Editing a nanobody against a Stentor glutaredoxin domain

The target was a glutaredoxin domain-containing protein from Stentor coeruleus, and the binder a 116-residue nanobody. None of these binders was made or tested; all structures and binding effects were computed.

Target sequence: MGCQYSGYNNNDEIQTNISEPLIDIIKCQFEEYKVLVYSKSDCEDSQKVKQIFRQNDITFEYFEVDNMNEGPQLLVILQKITSRKNPPFVFIKGKFYGSSKEVKNGFASGELSKALLN

Starting design: EVQLVESGGGLVQAGGSLRLSCAASGSLSGVNIMGWYRQAPGKQRVVVASIFSNGAPLYSNSVKGRFTISRDNAKNTVYLQMNSLKPEDTAVYYCWLWKLGSGDYWGQGTQVTVSS

Folding the sequences together gives this model.
């Protein structure tokens, strides 16, 4: 199954300021990695998420939106998809899991381990 | 305004290779992403590969390991090297460019047909 954004009928009026093809590409990224973090390089919450993953030997990939030329548009898309304003944006198996709070709480409760196993 | 011209499509036997090129012209200053979409008969247009301005590539799972995207920023040209072609790769391939502040631009498409 290739990466594609489907299922939602986002009419043109809803998408006038946001590129639908660019959204498709970002959704492809979600599926490429088991754990993906969109982070900001000088963001404490972003670093806490990465540290939790590293200390627990969880393989992950990350993109630092503040170090990407496309970062501003990428951030707008991530905010729309997740309904969150700020990095980090954590995706597990192609599904938005949460930010630093959800990762910390999910690690403490064991819910994060269950999300990774499926 | 940006114009995109694809080339390199054609008929090839399964297992063969093709290289697509897409030259961009017009108002290209600033940040852009280039890539390739394809549309098989009766199907939706879907992403094949993209390449960010810094050269970072992204591939759909169906082509990963077989296709390579690259760009020459001096020529504003994106390439798609397609190896180990399968009949399932048969489609019209569209060059795509996204420009910060302007939005999406599409080429006219080039047919790729892979015979068994």
């Amino acid at each position: 199954m290739g990466c594609q954004y489907s299922g939602y009928n986002n009419n043109d009026e809803i998408q006038t300021n946001i590129s639908e093809p660019l959204i498709d590409i970002i959704k492809c990224q979600f599926e490429e990695y088991k754990v993906l973090v969109y982070s900001k390089s000088d963001c404490e919450d972003s670093q806490k998420v990465k540290q939790i993953f590293r200390q627990n030997d969880i393989t992950f990939e990350y993109f630092e939106v503040d170090n990407m030329n496309e970062g501003p548009q990428l951030l707008v898309i991530l905010q729309k998809i997740t309904s969150r304003k700020n990095p980090p944006f954590v995706f597990i198996k192609g599904k938005f899991y949460g930010s630093s709070k959800e990762v910390k709480n999910g690690f403490a409760s064991g819910e994060l381990s269950k999300a990774l196993l499926n | 305004e940006v114009q995109l011209v694809e080339s390199g499509g054609g008929l090839v036997q399964a297992g063969g290779s093709l290289r697509l090129s897409c030259a961009a012209s017009g108002s290209l200053s600033g940040v852009n992403i280039m890539g390739w979409y394809r549309q098989a008969p009766g199907k939706q247009r879907v992403v094949v590969a993209s390449i960010f301005s810094n050269g970072a590539p992204l591939y759909s799972n169906s082509v990963k390991g077989r296709f390579t995207i690259s760009r020459d920023n001096a020529k504003n040209t994106v390439y798609l090297q397609m190896n180990s072609l399968k009949p399932e790769d048969t489609a019209v391939y569209y060059c795509w460019l996204w420009k910060l502040g302007s939005g999406d631009y599409w080429g006219q498409g080039t047919q790729v047909t892979v015979s068994s």

Residues are numbered sequentially along each chain, without an antibody numbering scheme. The starting design lay across a helix of the target. The binder's Trp96 packed against target Pro21, Leu22 and Ile25, with binder Tyr37, Asp104 and Trp106 also gathered around Pro21. Farther along the helix, binder Leu58 touched target Ile25 and Gln29, and binder Lys64 formed a salt bridge with target Glu32. CDR1 and CDR2 met a second patch at target Asn69 and Glu70.

A script chose the edits. Each variant was built on, and compared with, the incumbent, meaning the best design so far.

1. D104L edited a CDR3 aspartate that hydrogen-bonded to target Ser19 and packed against Pro21. The predicted verdict was destabilizing for binding. The variant could not be placed reliably on the target. Leucine's side chain cannot hydrogen-bond, so losing the polar link to Ser19 was a plausible cost.

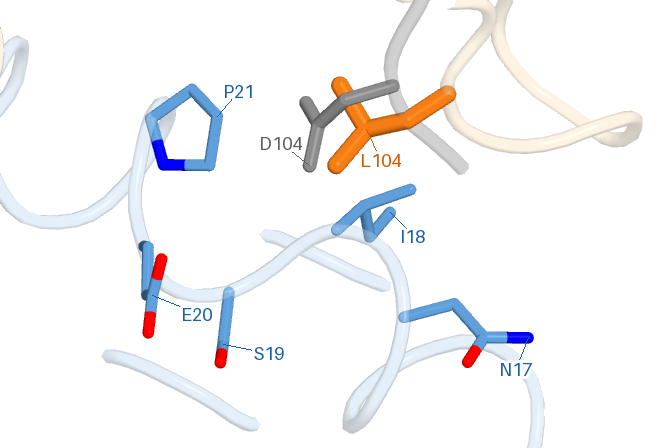
D104L near target Ser19, Glu20 and Pro21, with the old side chain gray, the new one orange and target residues blue. Only one of the repeated predictions is pictured each time, with dashes for its possible hydrogen bonds; only those that persist from model to model count as bonds in the text.

2. I33V+D104G trimmed a CDR1 isoleucine resting on target Glu70 and removed the side chain that met Ser19 and Pro21. The pair was predicted to make the binder less sticky. No dependable pose emerged, and neither edit could be blamed separately.

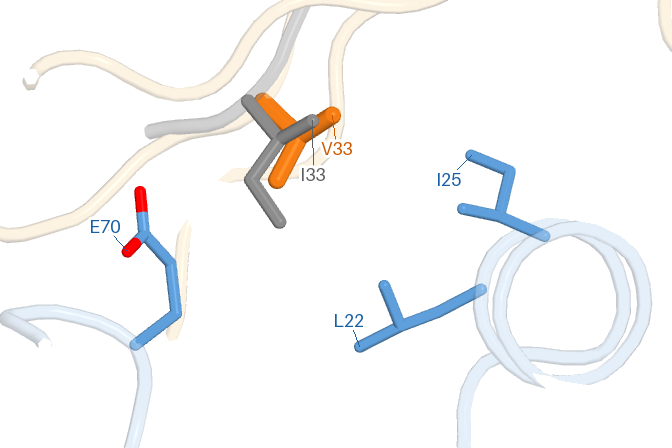
I33V near target Leu22, Ile25 and Glu70, overlaid on the earlier pose.

3. S50R+L58A changed two CDR2 residues, both touching target Ile25, with the leucine also reaching Gln29. The model estimated that binding diminished. The pose was uncertain. A long, charged arginine may have fitted poorly against Ile25, or alanine may have left too little nonpolar cover.

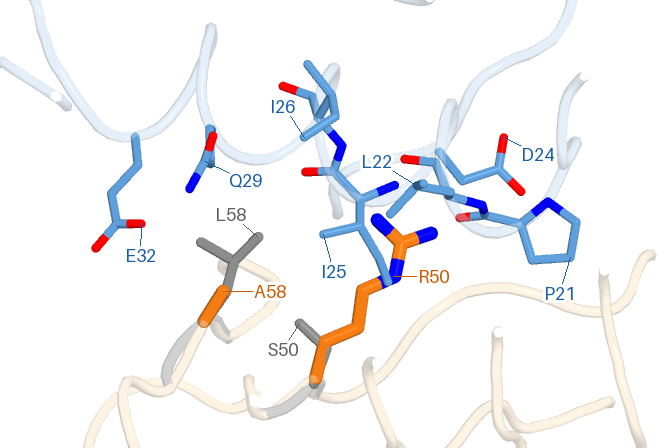
S50R+L58A near target Asp24, Ile25 and Gln29, overlaid on the earlier pose.

4. L58I+D104M altered the leucine on target Ile25 and Gln29 and the aspartate at Ser19 and Pro21. The computed call was that binding went down. With no trustworthy pose, the cause stayed open, although this was again a loss with a nonpolar residue at binder position 104.

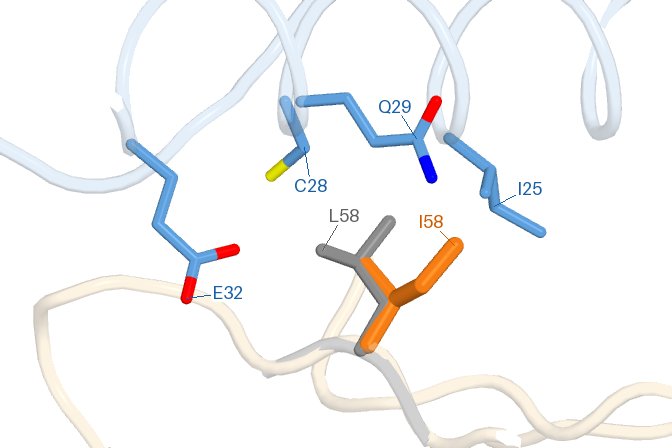
L58I near target Ile25, Cys28 and Gln29, overlaid on the earlier pose.

5. L58F put an aromatic ring in place of the leucine touching target Ile25 and Gln29. Predicted binding was roughly preserved, and the incumbent stayed. Phenylalanine kept both contacts and added target Cys28 and Glu32. There was apparently room for a larger hydrophobe, but touching more residues brought no clear benefit.

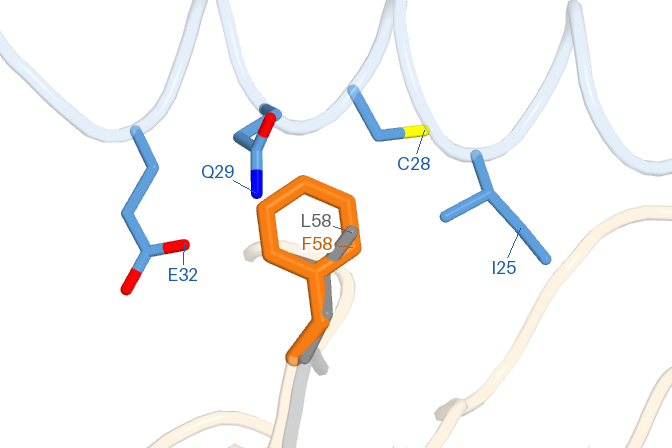
L58F beside target Ile25, Cys28, Gln29 and Glu32.

6. D104H replaced the aspartate that bonded to target Ser19 and lay against Pro21. The verdict was strongly destabilizing for predicted binding. No reliable pose was found. Histidine can hydrogen-bond, so the result suggested that polarity alone was insufficient and that the ring's size or geometry mattered.

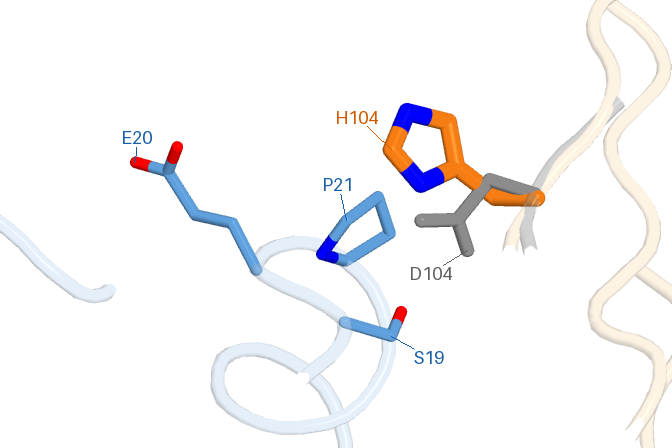
D104H near target Ser19, Glu20 and Pro21, overlaid on the earlier pose.

7. W96T+W98M exchanged two CDR3 tryptophans, the first covering target Pro21, Leu22 and Ile25, the second Leu22 and Gln73. The modelled binder became far less sticky. Its placement was uncertain. Smaller side chains probably could not cover this hydrophobic patch as two broad rings had, though their separate shares were unknown.

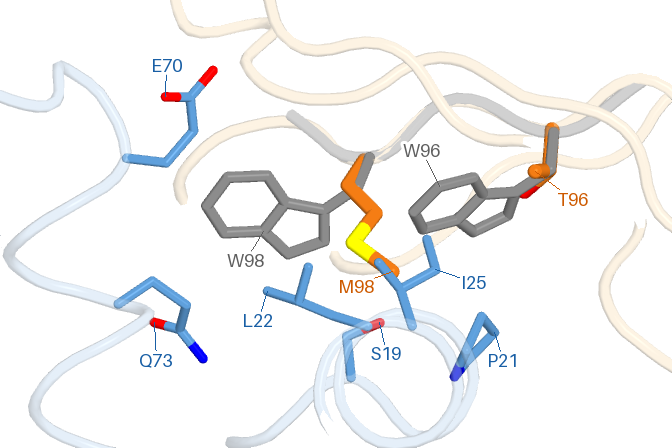
W96T+W98M near target Pro21, Leu22, Ile25 and Gln73, overlaid on the earlier pose.

8. V31Q+I33A edited CDR1, where the valine touched target Asn69 and Glu70 and the isoleucine touched Glu70. The model estimated a large boost in binding, and this variant became the incumbent. The pose shifted. Binder Ala33 still packed on Glu70, the backbones of binder Gln31 and Ser29 hydrogen-bonded to Asn69, and binder Phe52 gained target Ile25 and Gln29. Removing two branched hydrophobes may have let the loop settle against this polar patch, but neither edit was tried alone.

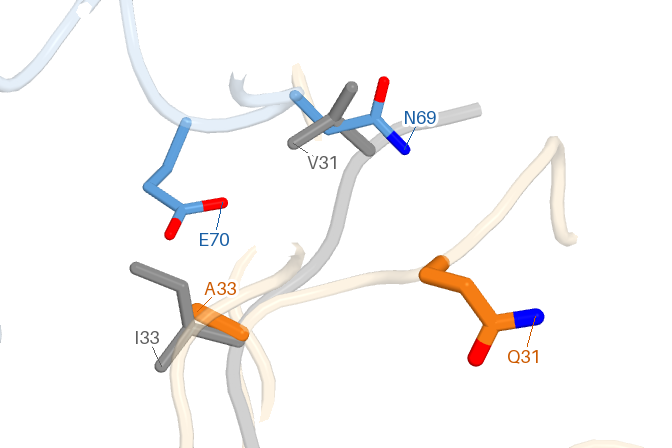
V31Q+I33A beside target Asn69 and Glu70, with the old binder overlaid on the new pose.

9. D104E lengthened by one carbon the aspartate that now both bonded to and packed against target Ser19, besides touching Pro21. The call was that predicted binding fell sharply. Glutamate kept the hydrogen bond and the Pro21 contact but lost the packing on Ser19. Binder Tyr37 switched its hydrogen bond from the target's Pro21 backbone to Asp24. These modest changes hardly explained so large a drop, though keeping the charge was evidently not enough.

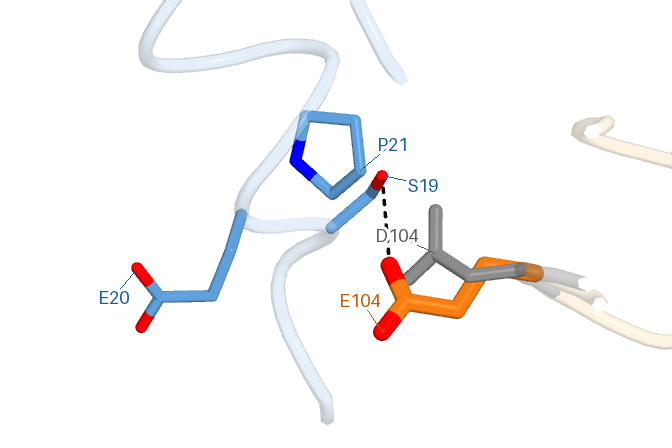
D104E beside target Ser19, Glu20 and Pro21.

10. G30P+L58E changed a CDR1 glycine that grazed target Asn69 and the leucine now lying on Ile25, Cys28 and Gln29. Computed binding was greatly diminished. The pose could not be established. Proline may have distorted the loop, or glutamate may have been unwelcome on a largely nonpolar surface near the target's acidic Glu32.

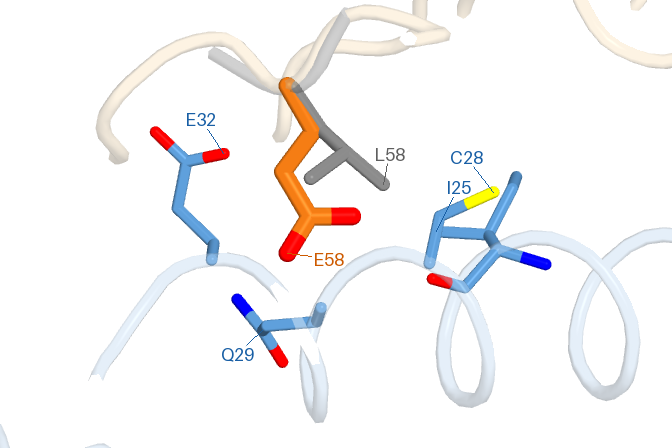
L58E near target Ile25, Cys28 and Glu32, overlaid on the earlier pose.

11. F52V+D104N altered a CDR2 ring touching target Ile25, Gln29, Met68 and Glu70, along with the aspartate at Ser19 and Pro21. The predicted verdict was about neutral, leaving the incumbent in place. In a shifted pose, valine retained Ile25 and Met68, and asparagine only Pro21. Binder Asn32 gained a hydrogen bond to target Asn69 as Gln31 lost one, and Tyr37 switched to target Asp24. The Ser19 bond was therefore dispensable here, perhaps because asparagine kept aspartate's shape, or because the other changes compensated.

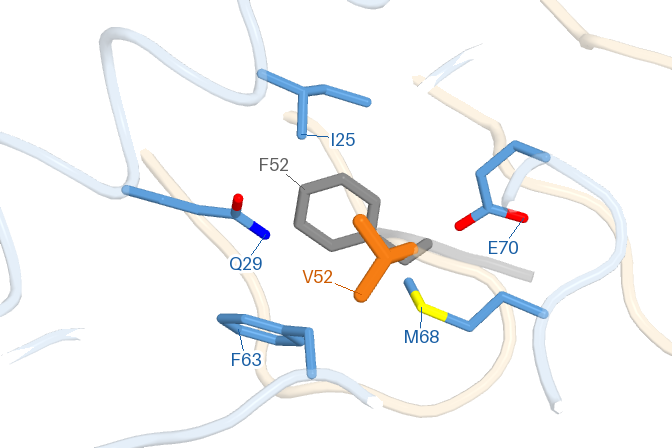
F52V beside target Ile25, Gln29, Met68 and Glu70.

12. S29F+F52T edited the CDR1 serine whose backbone bonded to target Asn69 and the ring spanning Ile25, Gln29, Met68 and Glu70. The pair was predicted to make the binder stickier, and both edits were carried forward. Binder Phe29 kept the backbone bond, while Thr52 touched only Met68. Binder Gly101 gained a backbone bond to target Gln15, and Ala56 lost contact with target Phe63. The contacts offered no clear reason for the gain, but position 52 apparently did not need a ring.

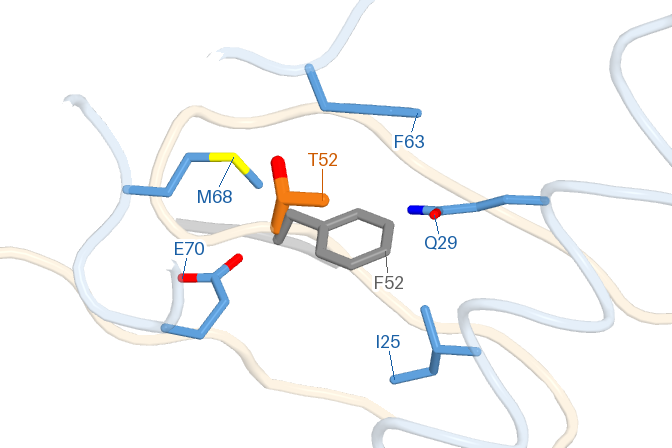
F52T beside target Ile25, Gln29, Met68 and Glu70.

13. L58I changed the branching of a leucine now touching target Ile25, Cys28, Gln29 and Glu32. The model estimated that binding improved, making this the incumbent. Isoleucine touched just Ile25 and Cys28. Binder Ala56 regained target Phe63, while the hydrogen bonds from Tyr37 to the Pro21 backbone and from Gly101 to Gln15 disappeared. A closer fit to the nonpolar part of the helix was a possible reason. This cast suspicion on D104M in variant 4, although the background had since changed.

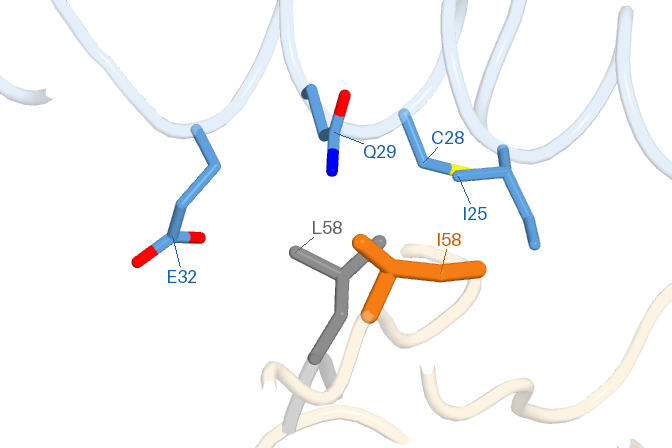
L58I beside target Ile25, Cys28, Gln29 and Glu32.

14. G30N gave a side chain to the glycine that only brushed target Asn69. The computed call was that binding stayed about flat, so the edit was not kept. Asparagine found no lasting partner, and binder Phe29 lost its backbone bond to Asn69. That bond seemed to matter little by itself.

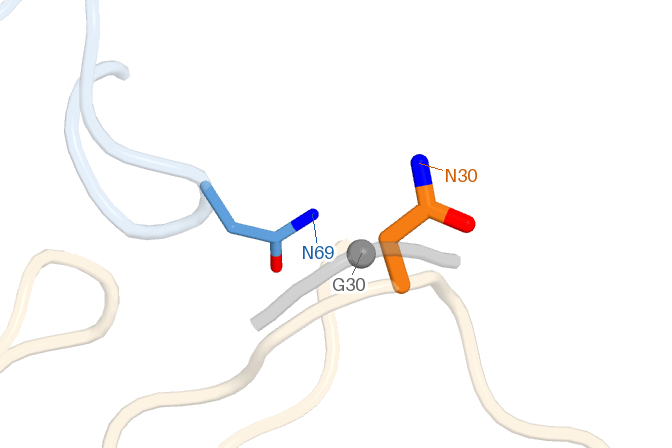
G30N near target Asn69.

15. S53W+L100M replaced a CDR2 serine, which hydrogen-bonded to target Glu70 and the Asn69 backbone, and a CDR3 leucine resting on Pro72. Predicted binding was much diminished. Methionine kept Pro72, while tryptophan spread over target Ile25, Gln29, Phe63, Met68, Glu70 and Leu74 without the serine's hydrogen bonds. Binder Thr52 lost Met68, among other rearrangements. Broad packing probably made a poor substitute for a compact polar fit, though the methionine could have contributed.

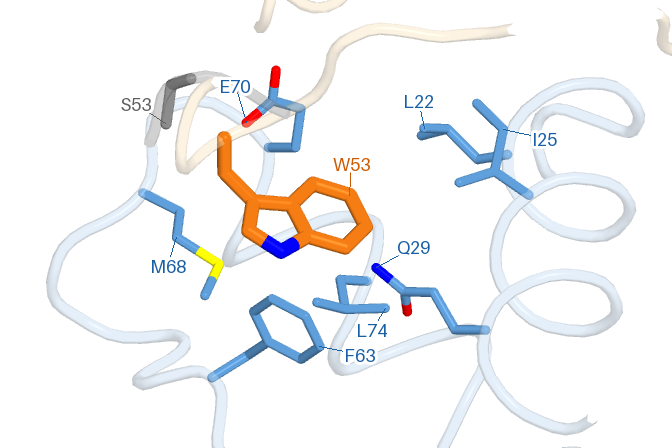
S53W among target Ile25, Phe63, Met68, Glu70 and Leu74.

16. S53A removed only the hydroxyl from the serine that bonded to target Asn69 and Glu70. The predicted verdict was destabilizing. Alanine retained the backbone bond to Glu70 and touched Met68, but both side-chain hydrogen bonds vanished, as did binder Gln31's bond to Asn69. Binder Asn32 gained a bond to Asn69, evidently without making up the loss. This single edit gave the clearest evidence for the hydroxyl's value.

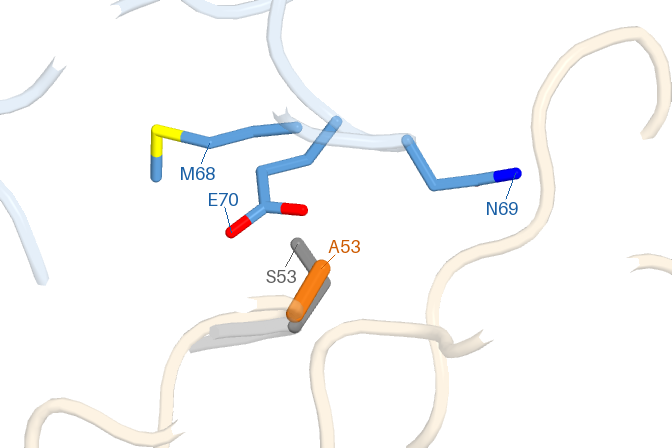
S53A beside target Met68, Asn69 and Glu70.

17. S53D+L100I changed the same serine at target Asn69 and Glu70 and the leucine on Pro72. The binder was predicted to be far less sticky. No convincing pose emerged. Aspartate would put a negative charge beside Glu70 and remove a hydrogen-bond donor, a likely problem, although its effect was not isolated.

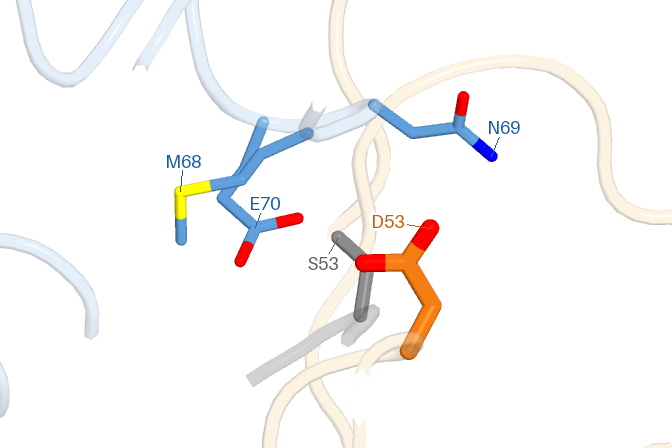
S53D near target Met68, Asn69 and Glu70, overlaid on the earlier pose.

18. S53G+D104V edited both the serine bonded to target Asn69 and Glu70 and the aspartate at Ser19 and Pro21. The model estimated a steep loss of binding. The binder took a different pose, with Gly53 just skimming target Glu32 and Val104 touching Pro21. Removing polar links at two separate patches may have left too little to hold the original orientation.

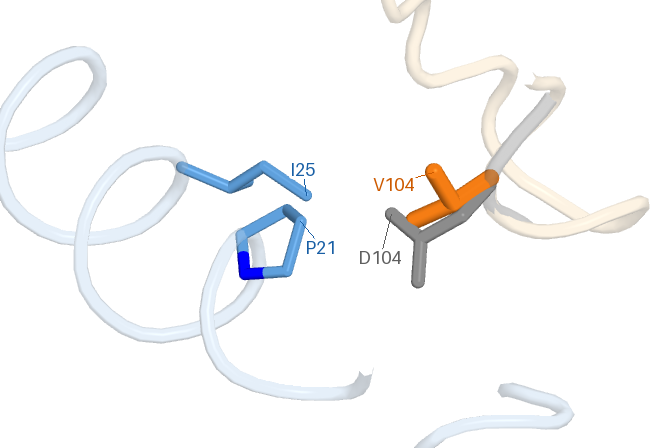
D104V near target Pro21 and Ile25, with the old binder overlaid on the new pose.

19. A33L+L100I enlarged the alanine against target Glu70 and reshaped the leucine on Pro72. The call was that predicted binding went down. Both contacts survived, and binder Leu33 also reached target Leu22. However, binder Tyr37 traded target Asp24 for the Pro21 backbone, and Asp104 lost its packing on Ser19. Bulk at position 33 may have nudged the binder out of place, consistent with variant 8, but L100I could also have been responsible.

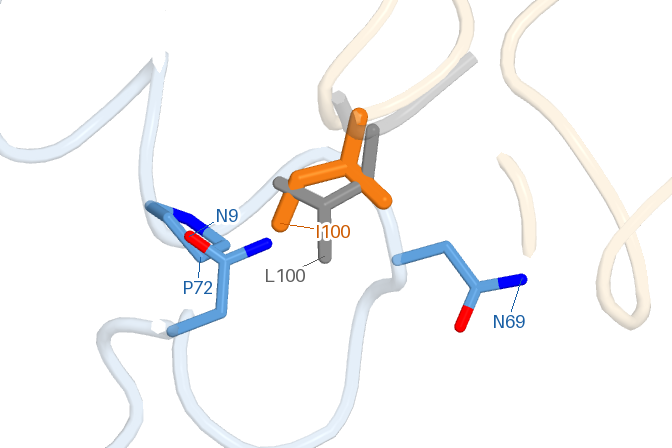
L100I near target Asn69 and Pro72, with the old binder overlaid on the new pose.

The best design overall was variant 13, carrying S29F+V31Q+I33A+F52T+L58I. Its interface was modelled with confidence, and its predicted binding was far better than that of the start.

Final design: EVQLVESGGGLVQAGGSLRLSCAASGSLFGQNAMGWYRQAPGKQRVVVASITSNGAPIYSNSVKGRFTISRDNAKNTVYLQMNSLKPEDTAVYYCWLWKLGSGDYWGQGTQVTVSS

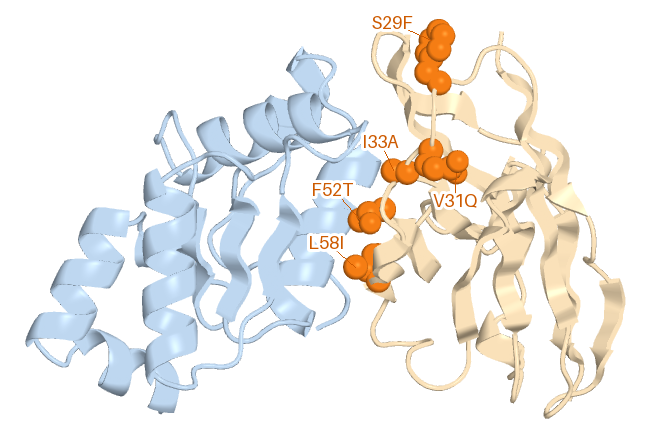
The final complex, with the target pale blue, the binder pale orange and the side chains that differ from the start as orange spheres.

Against this target, the predictions favored hydrophobic cover on the helix and compact residues at the polar patches beside it. The binder's Trp96 and Trp98, tested only together, covered the surface around target Pro21, Leu22 and Ile25. Position 58 suited a hydrophobe against target Ile25 and Cys28, with isoleucine preferred in the later background. Binder Tyr37, Lys64 and Trp106 also stayed in the interface but were never edited.

At target Asn69 and Glu70, the predictions favored the hydroxyl of binder Ser53 and a CDR1 backbone within hydrogen-bonding reach. Gln31 with a small Ala33, and Phe29 with Thr52, were supported only as pairs. At target Ser19 and Pro21, aspartate remained the preferred residue for binder position 104; only the similarly shaped asparagine, alongside another edit, held level.

The predictions argued against longer, bulkier or nonpolar residues at 104, against losing the hydroxyl at 53 and against shrinking both tryptophans. Less firmly, they disfavored charge at 50, 53 or 58 and bulk at 33. Throughout, touching more of the target was a poor guide to better predicted binding.